Researcher: The target is a bacterial Rrf2 family transcriptional regulator.
Target sequence: MQIRRETDYAIRCVCYLCGKKDGTVAMVDEISGAMNIPRSFAAKILQKLVRAGIVASHQGAKGGFRIVREPASITLFDVVTVIEGPFALNTCMESSEACGMSAQCMVHPFWFKIRAGVEKLFKELTFDQFIGE
Starting binder: PPPPPAKPQILRMKIRIARAIVSKLEEKIEEKKKNDDDDDDEDLIVLIIVAIITLQFVIKLLKNV
Everything said here about structure or binding is a model's prediction; none of it has been measured. The first round makes the replacements Q9R/K28M/D36A in the starting binder. How does the variant fare?

Modeller: It is a better predicted binder than the start, so all three replacements enter the baseline. In helix 1, Q9 rests on the target's M35; R9 keeps that contact, and its side chain also hydrogen-bonds to the backbone of target A34. K28, further along the helix, covers target L121 and pairs with E124, but sits near K120, a like charge. M28 keeps only L121, while the binder's K24 takes over the salt bridge to E124. Loop residue 36 has no steady contact before or after. Losing the repulsion at K120 may help, but the three changes arrive together, so none can be credited alone.

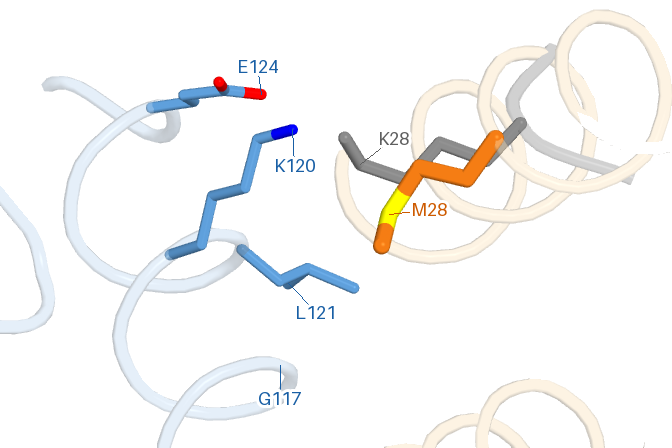
K28M beside target residues G117, K120, L121 and E124, with the old side chain in gray, the new one in orange and the target in blue. In every panel, a dashed line is a polar contact in that particular model; the description keeps to bonds found in a majority of the models.

Researcher: On that new baseline, the next round tries I49M/L61V/N64I, all in or just after helix 2.

Modeller: This one is expected to be a weaker binder, and the baseline stays. I49 lies on target F110 and I114; M49 keeps I114 but trades F110 for W111. L61 packs against target D8, which V61 hardly reaches. In the loop, N64's side chain hydrogen-bonds to D8. I64 only packs there and on R5, though its backbone still bonds to target R12. A likely factor is polarity: isoleucine cannot offer charged D8 a side-chain hydrogen bond.

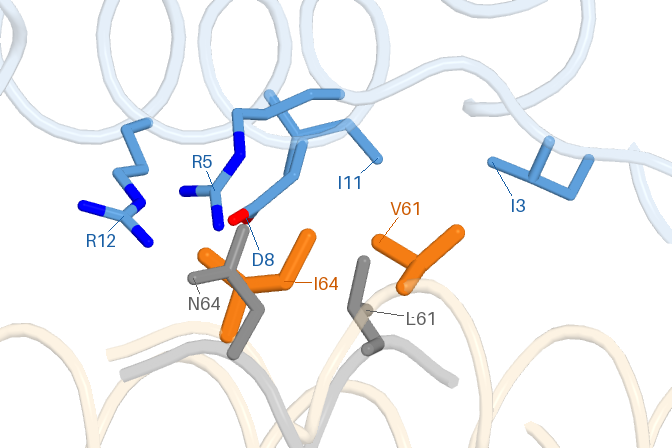
N64I and L61V near target residues I3, R5, D8, I11 and R12.

Researcher: Now M13K/E42D/I53A: a charge in helix 1, a shorter acid early in helix 2, and a smaller residue further along it.

Modeller: Predicted affinity is far lower, so the baseline is unchanged. The model cannot place this variant reliably, which leaves only the old contacts to read. M13 covers target I11, R12 and C15. E42 forms a salt bridge with target K113 and touches F110. I53 packs against M1 and V118. One plausible problem is charge, since K13 would bring a positive group towards target R12. The round cannot separate that from the other two replacements.

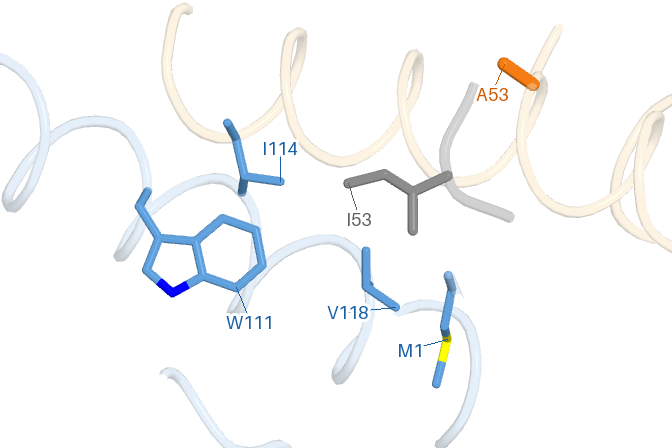
I53A, with the variant laid onto the earlier design's pose, near target residues M1, W111, I114 and V118.

Researcher: What if helix 1 is trimmed instead, with M13V/R16T/I21V?

Modeller: The trio is predicted to impair binding, and it is not kept. V13 holds on to target C15 but loses I11 and R12, although the binder's L61 now reaches I11. T16 still touches target F130, as R16 does. V21 stays on L121 and gives up L125. The simplest inference is size: shorter side chains cover less of this largely greasy surface.

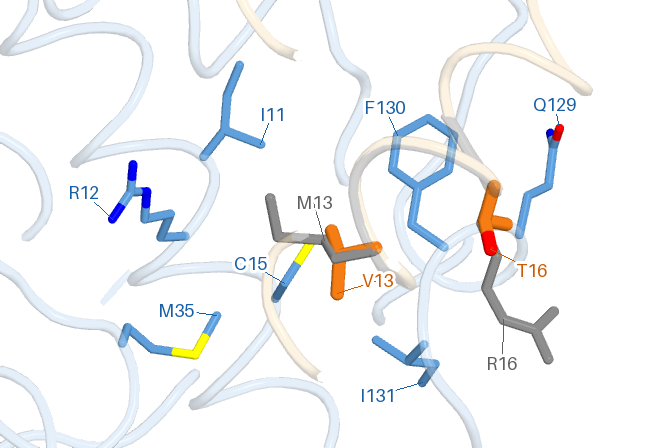
M13V and R16T near target residues I11, R12, C15, M35, Q129, F130 and I131.

Researcher: Turning to helix 2, the next round is V46I/I49Q/T54G.

Modeller: Predicted affinity is about level with the baseline, which therefore stands. I46 repeats V46's contacts with target F110, K113 and I114. Q49 keeps I114 but drops F110. G54 has no side chain to speak of, so T54's contact with V118 disappears and little remains at L121. The binder's F57 also loses target M1. The contacts don't explain why these losses cost nothing overall.

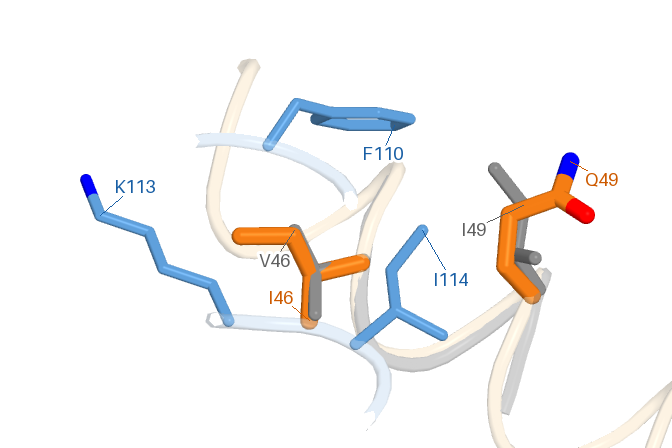
V46I and I49Q near target residues F110, K113 and I114.

Researcher: And M13V/V46T/K60Q, which brings valine back at position 13?

Modeller: No clear change in predicted binding, so the baseline remains. V13 again keeps target C15 and loses I11 and R12, with the binder's L61 picking up I11. T46 stays on K113 and I114 but leaves F110. K60's side chain hydrogen-bonds to target Q2 and packs on I3; here Q60 keeps only I3. N64 also loses its side-chain bond to D8. Valine at 13 is evidently tolerable in this company, though the contact map doesn't show what offsets the losses.

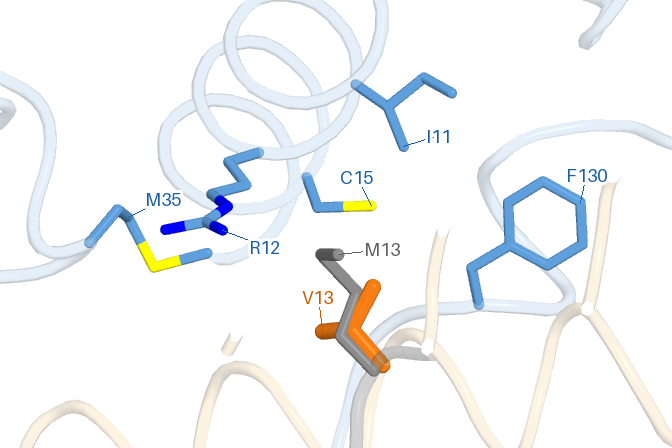
M13V near target residues I11, R12, C15, M35 and F130.

Researcher: Next come A20I/E42V/L61H: more bulk in helix 1, no acid at 42, and a polar ring near the end of helix 2.

Modeller: It is a much poorer predicted binder, and nothing is carried forward. A20 only grazes target L125, Q129 and F130, while I20 packs on the latter two. H61 hydrogen-bonds to target D8 and reaches I11. V42, however, has no salt bridge with target K113 and scarcely meets it. Elsewhere, R9 leaves M35. The lost charge pair at K113 may matter most, since a neutral side chain cannot replace it, but the round does not isolate that.

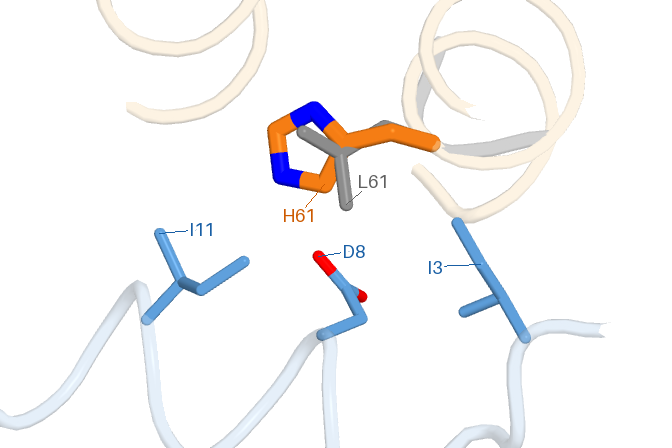
L61H near target residues I3, D8 and I11.

Researcher: How about aromatics, with M28W/E42W/F57Y?

Modeller: This variant is expected to be a far weaker binder, so the baseline holds. The whole binder settles in a different pose. W28 moves from target L121 to G117. W42 has no steady contact where E42 paired with K113, although the binder's D41 takes up that salt bridge. F57 sits among target M1, I3, L76 and F122, whereas Y57 touches nothing steadily. Tyrosine's added hydroxyl may be unwelcome in so greasy a pocket; the new tryptophans could equally be behind the shift.

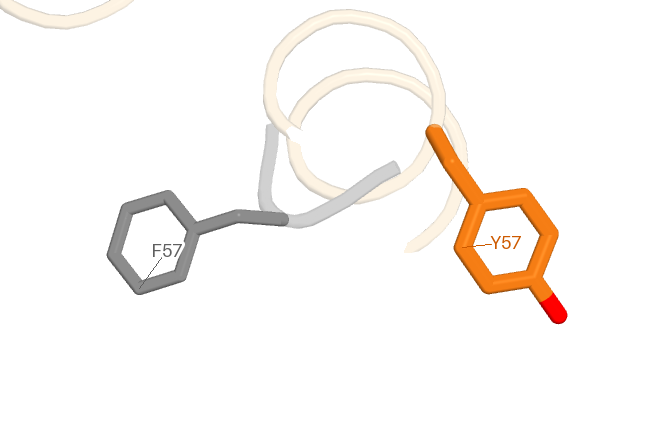
F57Y, with the old binder laid onto the new pose and no target residue close enough to be drawn.

Researcher: The following round replaces M13 with a larger residue: M13Y/I17L/T54M.

Modeller: Predicted affinity is lower, despite some new contacts, and the baseline is kept. Y13 retains target I11, R12 and C15, adds M35 and hydrogen-bonds to D8. L17 still packs on F130, as I17 does. M54 stays on L121 but swaps V118 for F122. Away from the replacements, the binder's K24 loses its salt bridge with target E124, and L25 comes off L121. That lost charge pair is a possible reason, as the local gains give no hint of a penalty.

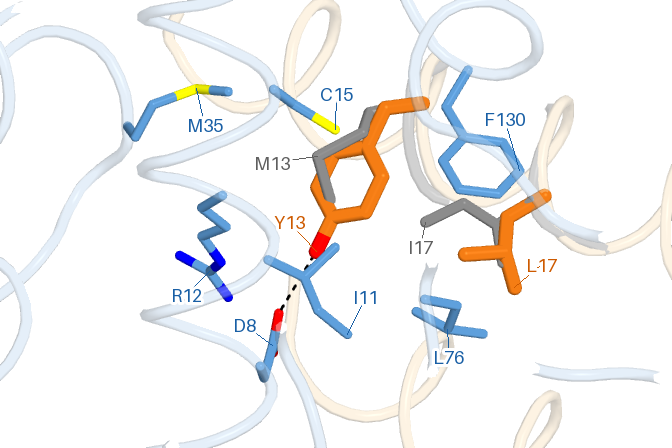
M13Y and I17L near target residues D8, I11, R12, C15, M35, L76 and F130.

Researcher: R16V/I21F/K60I makes three positions greasier. Does the target reward that?

Modeller: Not by these predictions: the variant is a poorer predicted binder and is dropped. F21 does widen its reach, adding target L76 and F122 to L121 and L125. V16 keeps F130. I60 still lies on I3 but cannot make K60's hydrogen bond to target Q2. Two more polar links vanish: K24 with E124, and N64's side chain with D8. The extra greasy contact probably doesn't repay the lost polar ones.

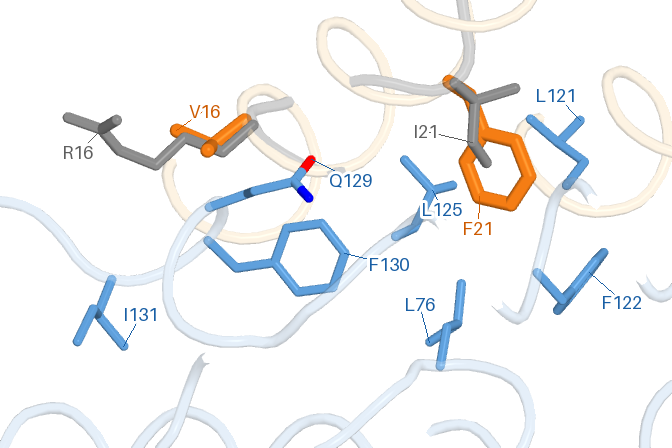
I21F and R16V near target residues L76, L121, F122, L125, Q129, F130 and I131.

Researcher: Helix 2 again, with I49Q/V50I/K60Q.

Modeller: This set is predicted to improve binding, and all three replacements join the baseline. Q49 gives up target F110 but stays on I114. I50 packs on I114, G117 and V118, just as V50 does. Q60 keeps the side-chain bond to target Q2 and adds one to the backbone of I3. Nearby, the binder's I53 forms a backbone-to-backbone hydrogen bond with M1, and F57 reaches I11. On the debit side, M28 leaves L121 and N64 loses its side-chain bond to D8. Neutral, polar glutamine appears to suit the exposed backbone at I3. Still, I49Q and K60Q each appeared earlier in rounds that came out level, so the combination gets the credit.

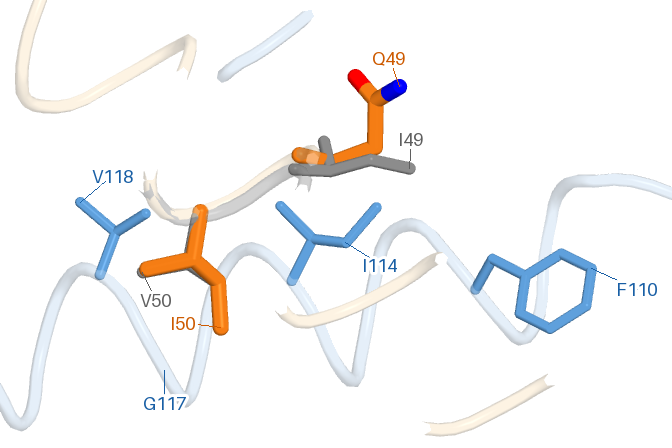
V50I and I49Q near target residues F110, I114, G117 and V118.

Researcher: With those in place, the next round is M13V/V46T/T54G.

Modeller: It is expected to be a weaker binder than the new baseline, which stays. V13 keeps target C15 and loses R12. T46 holds K113 and I114. G54 drops V118 and has only a trace of contact with L121. Other links go too: E42's salt bridge with K113, I53's backbone bond with M1, and F57's contact with I11. Reduced side-chain size is a reasonable suspect, but the round can't say at which position.

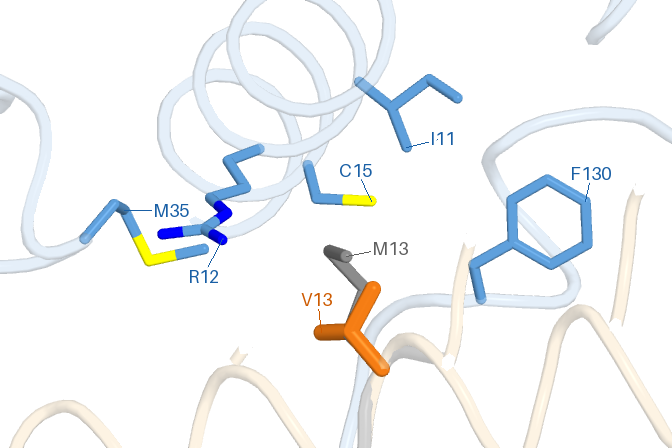
M13V near target residues I11, R12, C15, M35 and F130.

Researcher: A20S/K24P/L61E puts proline within helix 1 and an acid near the end of helix 2. What follows?

Modeller: A large drop in predicted affinity, and no reliable placement for the variant. The baseline is untouched. In it, A20 lightly meets target L125, Q129 and F130. K24 packs on L121, E124 and L125 and forms a salt bridge with E124. L61 rests on I3 and D8. Charge offers a likely reason: P24 cannot pair with E124, and E61 would set a negative group near negative D8.

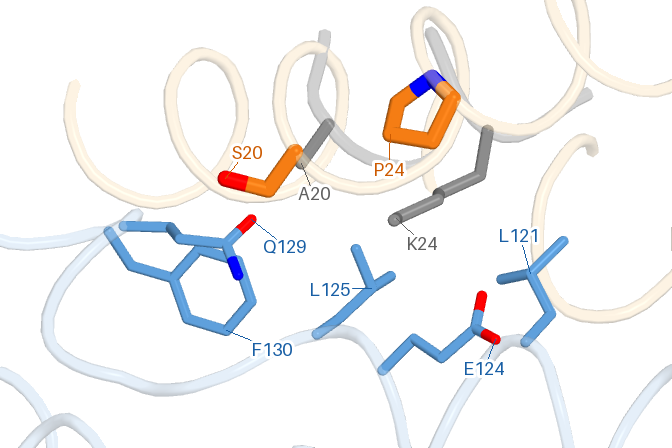
K24P and A20S, with the variant laid onto the earlier design's pose, near target residues L121, E124, L125, Q129 and F130.

Researcher: Then M13S/I21G/L61A, which shrinks three contact residues.

Modeller: This is a far poorer predicted binder, again without a dependable pose, so the baseline continues. The side chains cut back are M13, on target R12 and C15; I21, on L125; and L61, on I3 and D8. All three lose greasy bulk at once, which probably leaves the two helices too little to hold on with.

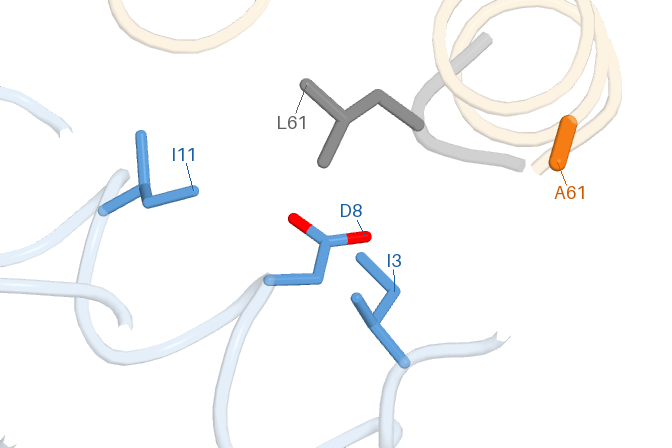
L61A, with the variant laid onto the earlier design's pose, near target residues I3, D8 and I11.

Researcher: What about the polar residues of helix 2, in E42Q/Q56M/Q60L?

Modeller: The change is predicted to impair binding, and the baseline stays. Q42 loses the salt bridge with target K113 and barely meets F110. Q56's side chain bonds to the backbone of M1; M56 finds no steady contact. L60 still packs on I3 but loses the hydrogen bonds to Q2 and to I3's backbone. Some contacts appear elsewhere, such as the binder's R12 with the backbone of target E133. The likely cost is polarity, because methionine and leucine side chains cannot make those bonds.

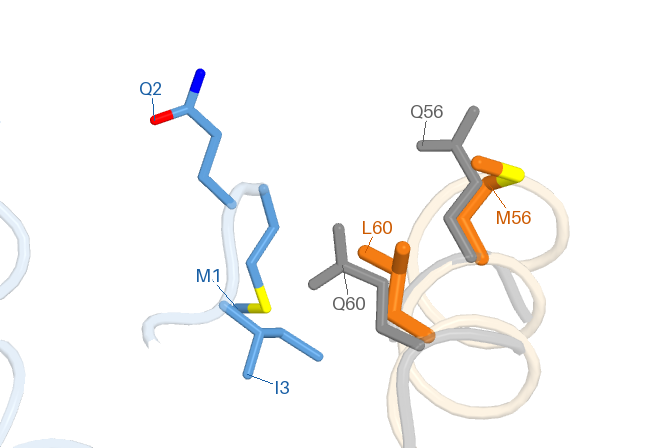
Q60L and Q56M near target residues M1, Q2 and I3.

Researcher: I17W/E42Q/Q60L keeps two of those and adds a tryptophan in helix 1.

Modeller: Predicted affinity falls a long way, and the baseline is retained. W17 gathers many greasy neighbours, with target I11, C15, L76, L125 and F127 joining F130. Yet the pose shifts, and neither Q42 nor L60 keeps a steady contact. The binder also loses R9's bond to the backbone of A34 and K24's salt bridge with E124. Tryptophan's bulk may be forcing the move, though its partners could contribute.

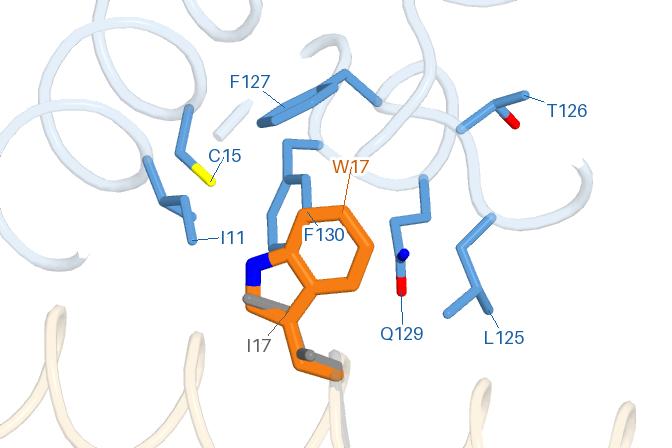
I17W near target residues I11, C15, L125, T126, F127, Q129 and F130.

Researcher: And K14R/E42Q/F57L?

Modeller: It is expected to be a much weaker binder, so the baseline stands. R14 behaves like K14, forming a salt bridge with target D8 while lying near the like charge of R12. Q42 barely touches F110, though the binder's D43 now pairs with K113. L57 keeps target I3 and F122 but loses M1, I11, L76 and V80. Leucine is smaller than phenylalanine and not aromatic, so it probably fills that pocket poorly.

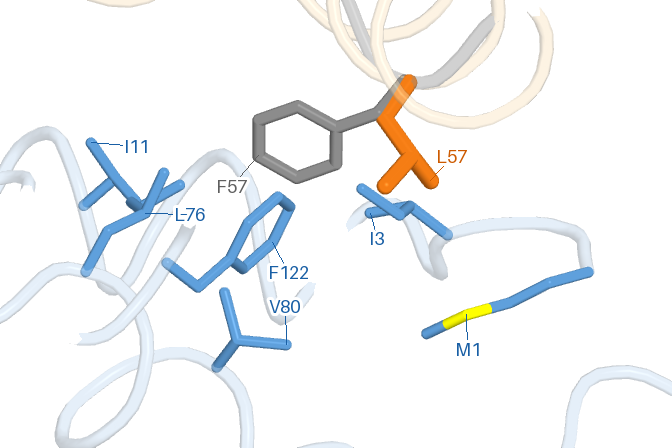
F57L near target residues M1, I3, I11, L76, V80 and F122.

Researcher: Which design is best overall?

Modeller: The one combining Q9R/K28M/D36A with I49Q/V50I/K60Q. It is a better predicted binder than the start.
Final binder: PPPPPAKPRILRMKIRIARAIVSKLEEMIEEKKKNADDDDDEDLIVLIQIAIITLQFVIQLLKNV

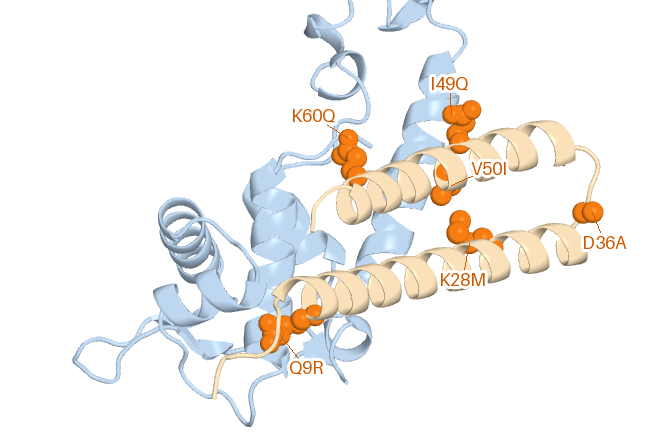
The whole final complex, with the target in pale blue, the binder in pale orange and the side chains that differ from the start as orange spheres.

Researcher: So what does this target want from a binder?

Modeller: The predictions favor two helices with greasy centres and well-placed polar contacts. In helix 1, M13, I17 and I21 cover the target around C15, F130 and L125. Every replacement tried at 17 or 21 sits in a losing set, whether larger or smaller. Position 13 tolerates valine in one level round, but lysine and serine appear only in heavy losses. In helix 2, F57 fills the pocket around I3, L76 and F122, and both tyrosine and leucine there accompany large drops. L61 is best left as a greasy leucine.

Charge and hydrogen bonding matter as well. An acid at 42 faces K113, K14 faces D8, and K24 faces E124. R9 and Q56 reach target backbone, as does Q60, where leucine and isoleucine do worse in their sets. Position 49 accepts glutamine, and 46 accepts isoleucine or, in one round, threonine.

What to avoid is proline within helix 1, an acid at 61 beside D8, and extra bulk that shifts the pose. Most of these replacements were tested in groups, so each lesson is a lean, not a proof.